# Fitting a nanobody to the helices of CutA

How do you grip a surface where acids, bases and greasy side chains sit side by side? That is the problem posed by this helical face of CutA, a bacterial divalent-cation tolerance protein: a binder must cover the nonpolar parts while accommodating the charges around them.

Target sequence: MSEHYVLFITTGSKEEADKISRGLVEDKLAFCVNAIPGIQSTYYWEGKIHVDEEFLLIVKTRKDRYDALETWVKINHSYEVPEIIALPIEQGLPAYLSGIDDWVTKKE

Starting nanobody: QVQLVESGGGLVQAGGSLRLSCAASGSISSDRYTGWYRQAPGKQRELVAAIASDGYIAYADSVKGRFTLSRDNAKNTVYLQMNSLKPEDTAVYYCNVRSYESYWGQGTQVTVSS

All structures and binding effects here are computed, and none is measured. Numbering runs sequentially along each chain, without an antibody scheme. Each candidate mutates the baseline, the best nanobody so far.

## CDR2 and its CDR1 neighbors

Q: Which is predicted to bind more strongly, Y56I or the baseline?

A: The baseline, by far. In CDR2, Y56 hydrogen-bonds to the target's D27 and rests against L29, A68 and W72. Isoleucine yields no reliable docking, suggesting that greasiness cannot replace a flat ring.

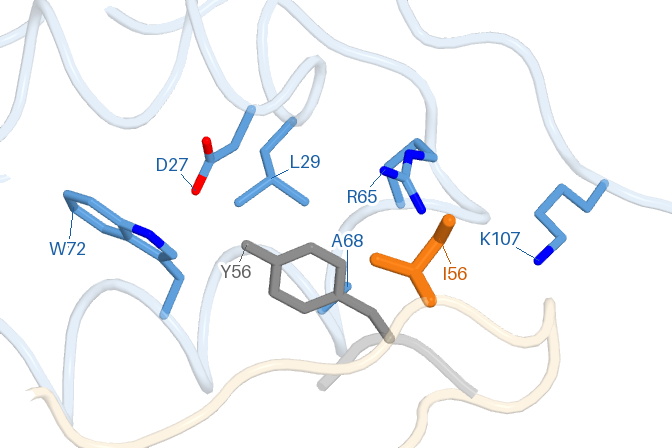
Y56I near target residues D27, L29, A68 and W72, with the old side chain gray, the new one orange and the target's residues blue. Only one of the repeated predictions is pictured each time, with dashes for its possible hydrogen bonds; some don't hold up in repeat predictions, and the text doesn't count them.

Q: Do Y33K and D54T make the nanobody stickier?

A: No, it is predicted to be far less sticky. CDR1's Y33 leans on the target's K74, and CDR2's D54 forms a salt bridge with its R65. The candidate's placement is uncertain; a new repulsion or a lost charge pair could be responsible.

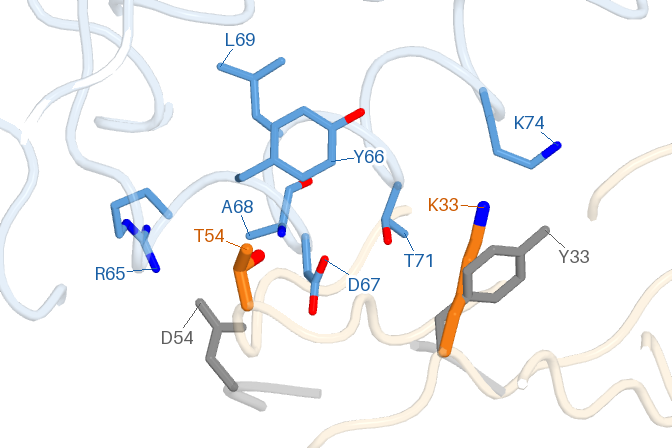
Y33K and D54T, overlaid on the earlier pose, near target residues R65, T71 and K74.

Q: Does Y56W improve binding?

A: No, predicted binding is much worse. Tryptophan keeps the position aromatic but finds no dependable pose. Its double ring may fit poorly among the target's L29, A68 and W72.

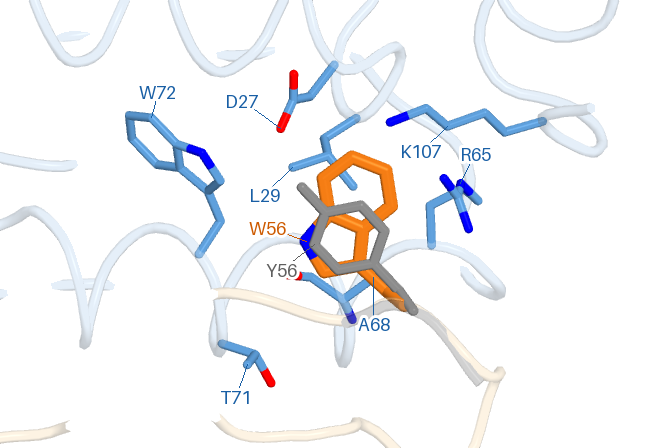
Y56W, overlaid on the earlier pose, near target residues D27, L29, A68 and W72.

Q: How does A58T rank against the baseline?

A: The baseline is predicted to bind more strongly. CDR2's A58 lies against the target's W72, and threonine leaves the docking unresolved. A branched, polar side chain may crowd that contact.

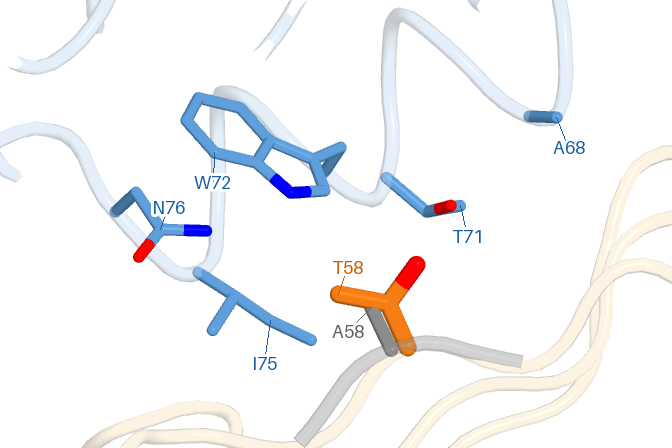
A58T near target residues T71, W72 and I75.

Q: Is the nanobody stickier with R32N and A52R?

A: No, far less sticky in the prediction, with no settled pose. CDR1's R32 pairs with the target's D67 and E70, while CDR2's A52 nestles against D67 and A68. Removing the charge or overfilling that space could each hurt.

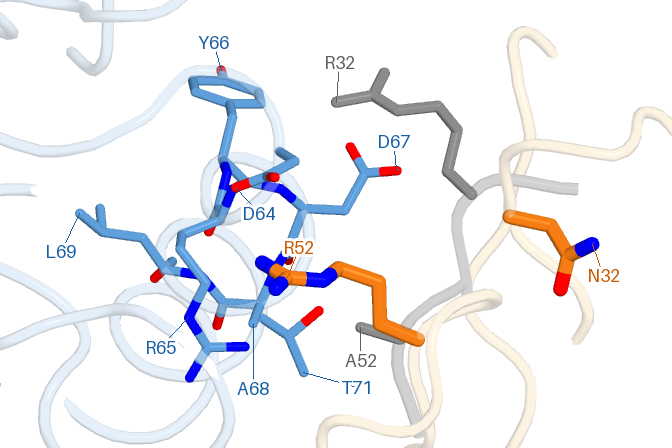
A52R and R32N, overlaid on the earlier pose, near target residues R65, D67 and A68.

Q: Do A52N and Y56R improve binding?

A: No, computed binding is much worse, and the orientation is unclear. Both put polar groups where the old side chains touch the target's A68, a plausible mismatch, though their effects cannot be separated.

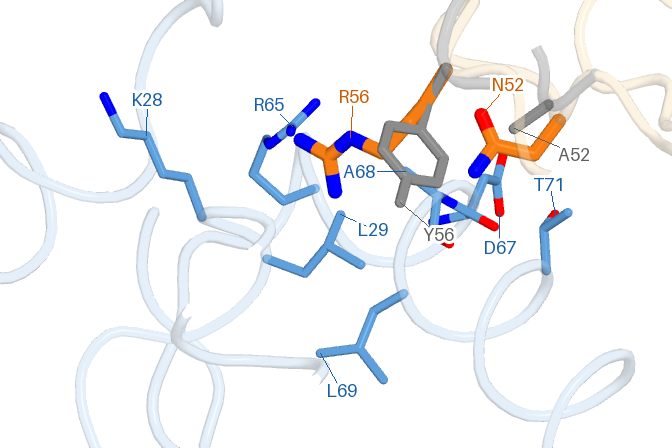
Y56R and A52N, overlaid on the earlier pose, near target residues L29, D67 and A68.

## Positions 32 and 56, and the CDR3 loop

Q: Which binds more strongly, R32K or the baseline?

A: R32K is predicted to be stronger and becomes the baseline. Arginine bridges to the target's D67 and E70; lysine keeps only D67. A positive charge suits this acidic patch, but the contacts do not explain lysine's advantage.

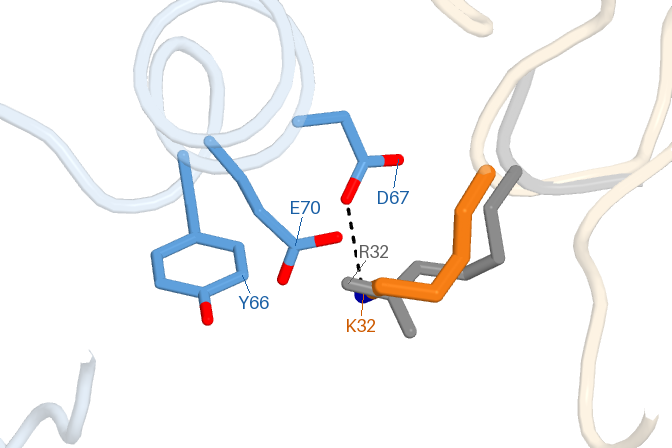
R32K near target residues Y66, D67 and E70.

Q: Do Y56W and R98K make it stickier?

A: No, it is predicted to be much less sticky, without a trustworthy pose. CDR3's R98 has no consistent target contact in this baseline. Tryptophan is the likelier cause, since it is costly on its own.

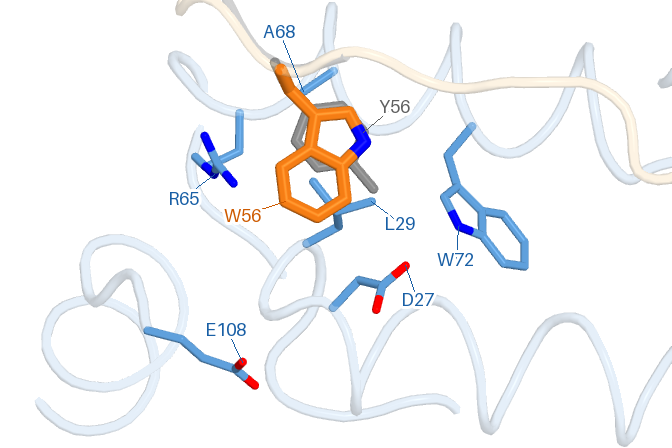
Y56W near target residues D27, L29, A68 and W72.

Q: Do D31A and Y100D improve binding?

A: Yes, predicted binding improves, and both are carried forward. Neither position, in CDR1 and CDR3 respectively, holds a lasting contact with CutA before or after, so contacts cannot explain the gain.

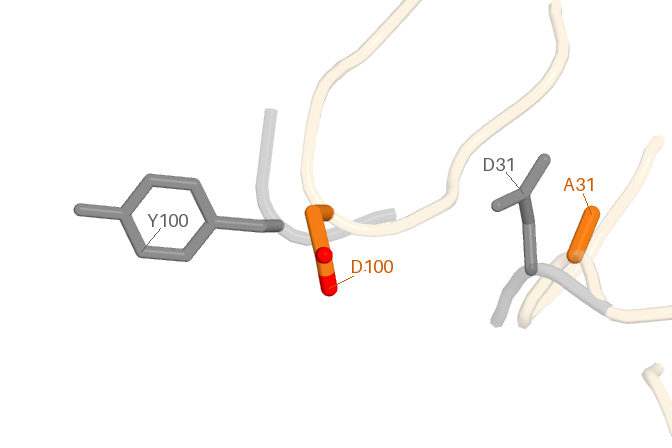
D31A and Y100D, with no target residue close enough to draw.

Q: How do T34V, Y56F and S102D together rank against the baseline?

A: They look equivalent in predicted binding, so the baseline stays. F56 loses the hydrogen bond to the target's D27 but keeps touching L29, A68 and W72, suggesting that the ring matters more than the hydroxyl. Positions 34 (CDR1) and 102 (CDR3) make no regular contact, while framework Y37 gains a hydrogen bond to the target's K74.

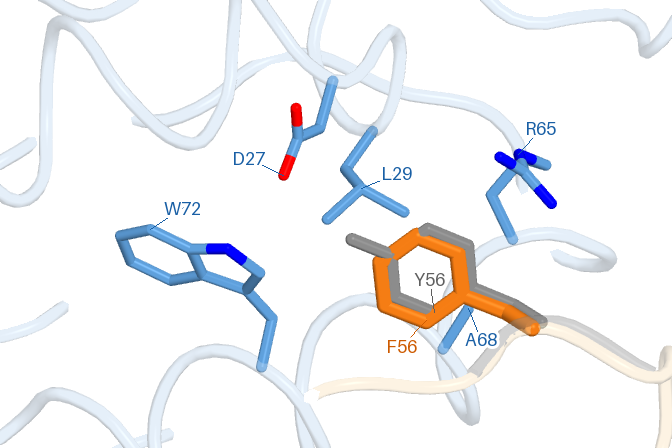
Y56F near target residues D27, L29, A68 and W72.

## Along the helix from D67 to K74

Q: Do Y33K and S53T make it stickier?

A: No, far less sticky by prediction. K33 puts a positive charge beside the target's K74. CDR2's S53 hydrogen-bonds to the target's D67, which T53 only grazes, and K32 loses its bridge to that acid. The nanobody's A58 gains contact with the target's T71, apparently too little to compensate.

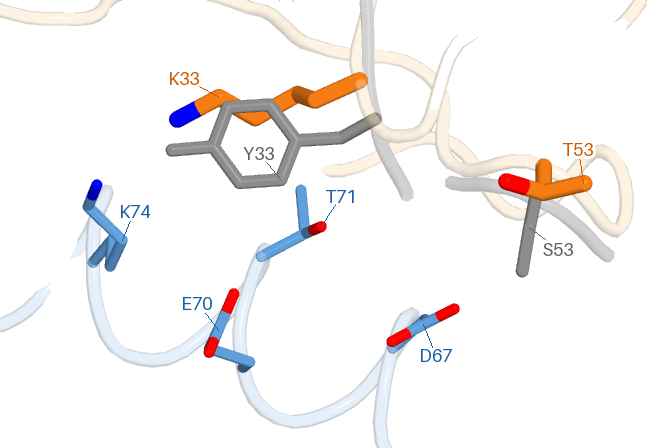
Y33K and S53T near target residues D67, E70, T71 and K74.

Q: Do D54R, Y56K and Y59I improve binding?

A: No, modelled binding is much worse, and no clear pose emerges. These CDR2 mutations reverse the charge facing the target's R65, remove the ring beside its W72 and replace a tyrosine that merely brushes its I75. The first two seem likelier to matter.

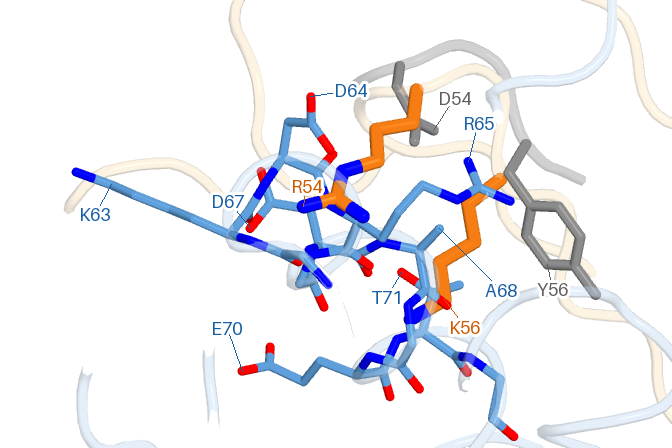
D54R and Y56K, overlaid on the earlier pose, near target residues R65, A68 and W72.

Q: Which binds more strongly, A52N with Y56M or the baseline?

A: The baseline, by a wide predicted margin; the candidate's placement is unreliable. Flexible methionine may cover the target's L29, A68 and W72 less well than a ring, and asparagine may crowd its D67 and A68.

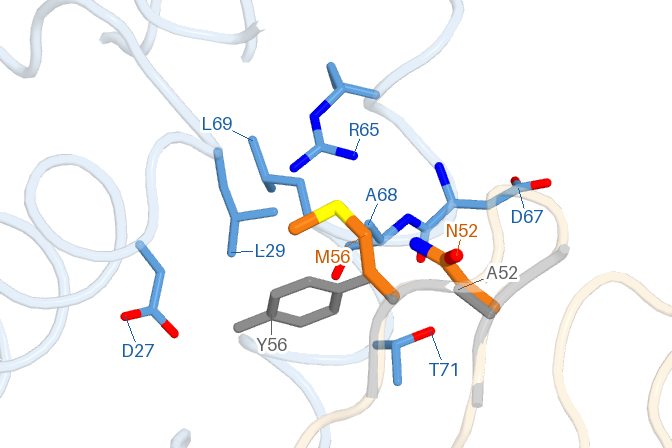
Y56M and A52N, overlaid on the earlier pose, near target residues L29, D67 and A68.

Q: Is it stickier with Y33E, A50L and S53N?

A: No, it is predicted to be less sticky. E33 gains a salt bridge to the target's K74 and a hydrogen bond to T71, but sits near E70. CDR2's L50 presses on the target's T71 and I75, which alanine only skims. The nanobody's R98 now pairs with E70 but nears K74. N53 loses the hydrogen bond to the target's D67; that loss and the like charges may outweigh the gains.

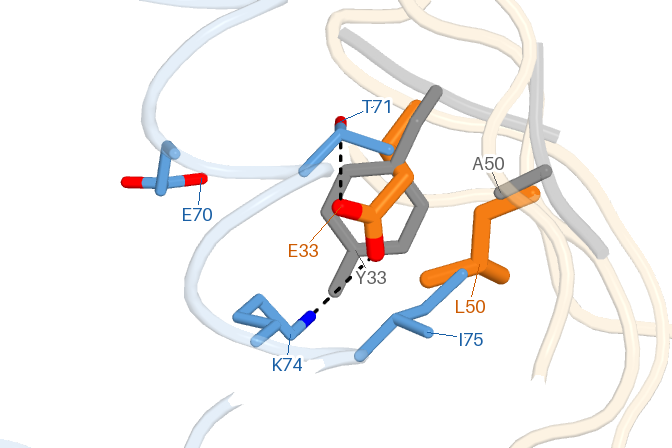
Y33E and A50L near target residues E70, T71, K74 and I75.

Q: Do Y33S, Y56F and S102D improve binding?

A: Yes, predicted binding improves, and all three join the baseline. S33 gives up tyrosine's contact with the target's K74 and just skims T71. F56 keeps the nonpolar contacts without the D27 hydrogen bond, and D102 makes no stable contact. Elsewhere, the nanobody's Y37 hydrogen-bonds to K74, while its D61 and R98 pair with the target's K19 and E70. A smaller residue 33 may allow a closer approach, but no candidate isolates it.

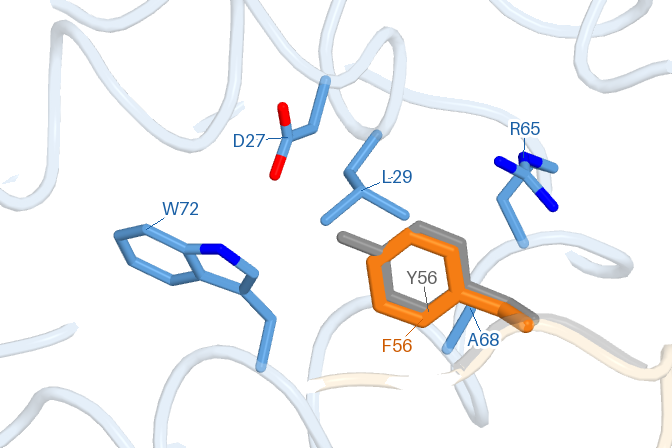
Y56F near target residues D27, L29, A68 and W72.

Q: How do S53K and D54F rank against the baseline?

A: The baseline is predicted to bind far more strongly, and the candidate has no convincing pose. The mutations remove the serine bonded to the target's D67 and the acid paired with its R65; either could matter.

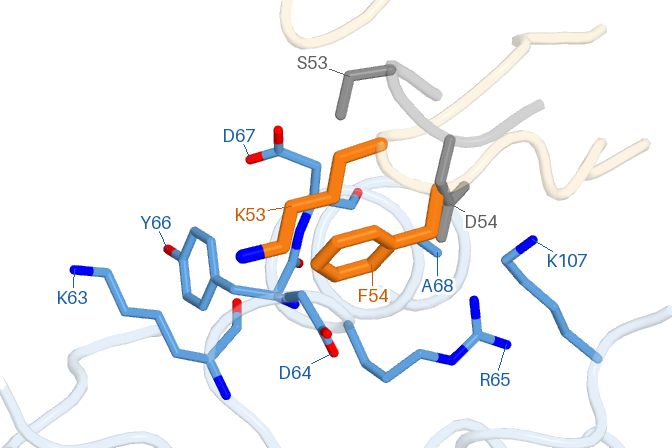
D54F and S53K, overlaid on the earlier pose, near target residues R65, D67 and A68.

## What CutA wants from a binder

The best design carries D31A, R32K, Y33S, Y56F, Y100D and S102D. Its predicted binding is far better than the starting nanobody's, with moderate confidence in the interface.

Final nanobody: QVQLVESGGGLVQAGGSLRLSCAASGSISSAKSTGWYRQAPGKQRELVAAIASDGFIAYADSVKGRFTLSRDNAKNTVYLQMNSLKPEDTAVYYCNVRSDEDYWGQGTQVTVSS

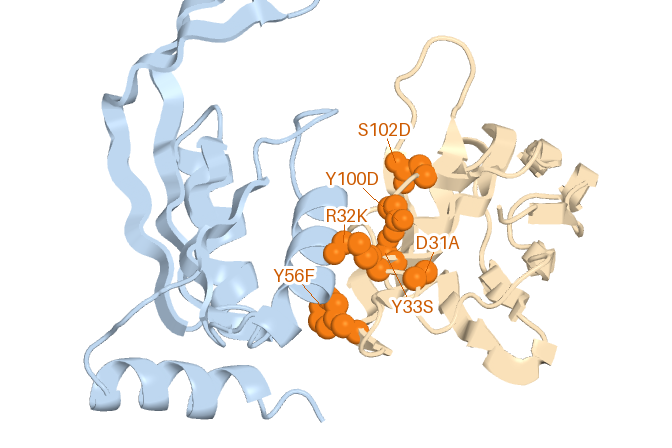
The final complex, with CutA pale blue, the nanobody pale orange and side chains that differ from the start as orange spheres.

The predictions favor phenylalanine or tyrosine at nanobody position 56, against the target's L29, A68 and W72. Nearby, they favor keeping alanine at 52 and 58, with framework L47 covering the target's K74 and I75.

Around that core, they favor matched polar partners: lysine at 32 and serine at 53 for the target's D67, and aspartate at 54 for its R65. The nanobody's Y37, D61 and R98 complete the modelled rim.

They disfavor isoleucine or tryptophan at 56 and threonine at 58. Candidates with lysine or glutamate at 33, a non-aromatic residue at 56, or any replacement at 52, 53 or 54 also fare worse, though mostly in combinations that leave individual blame uncertain.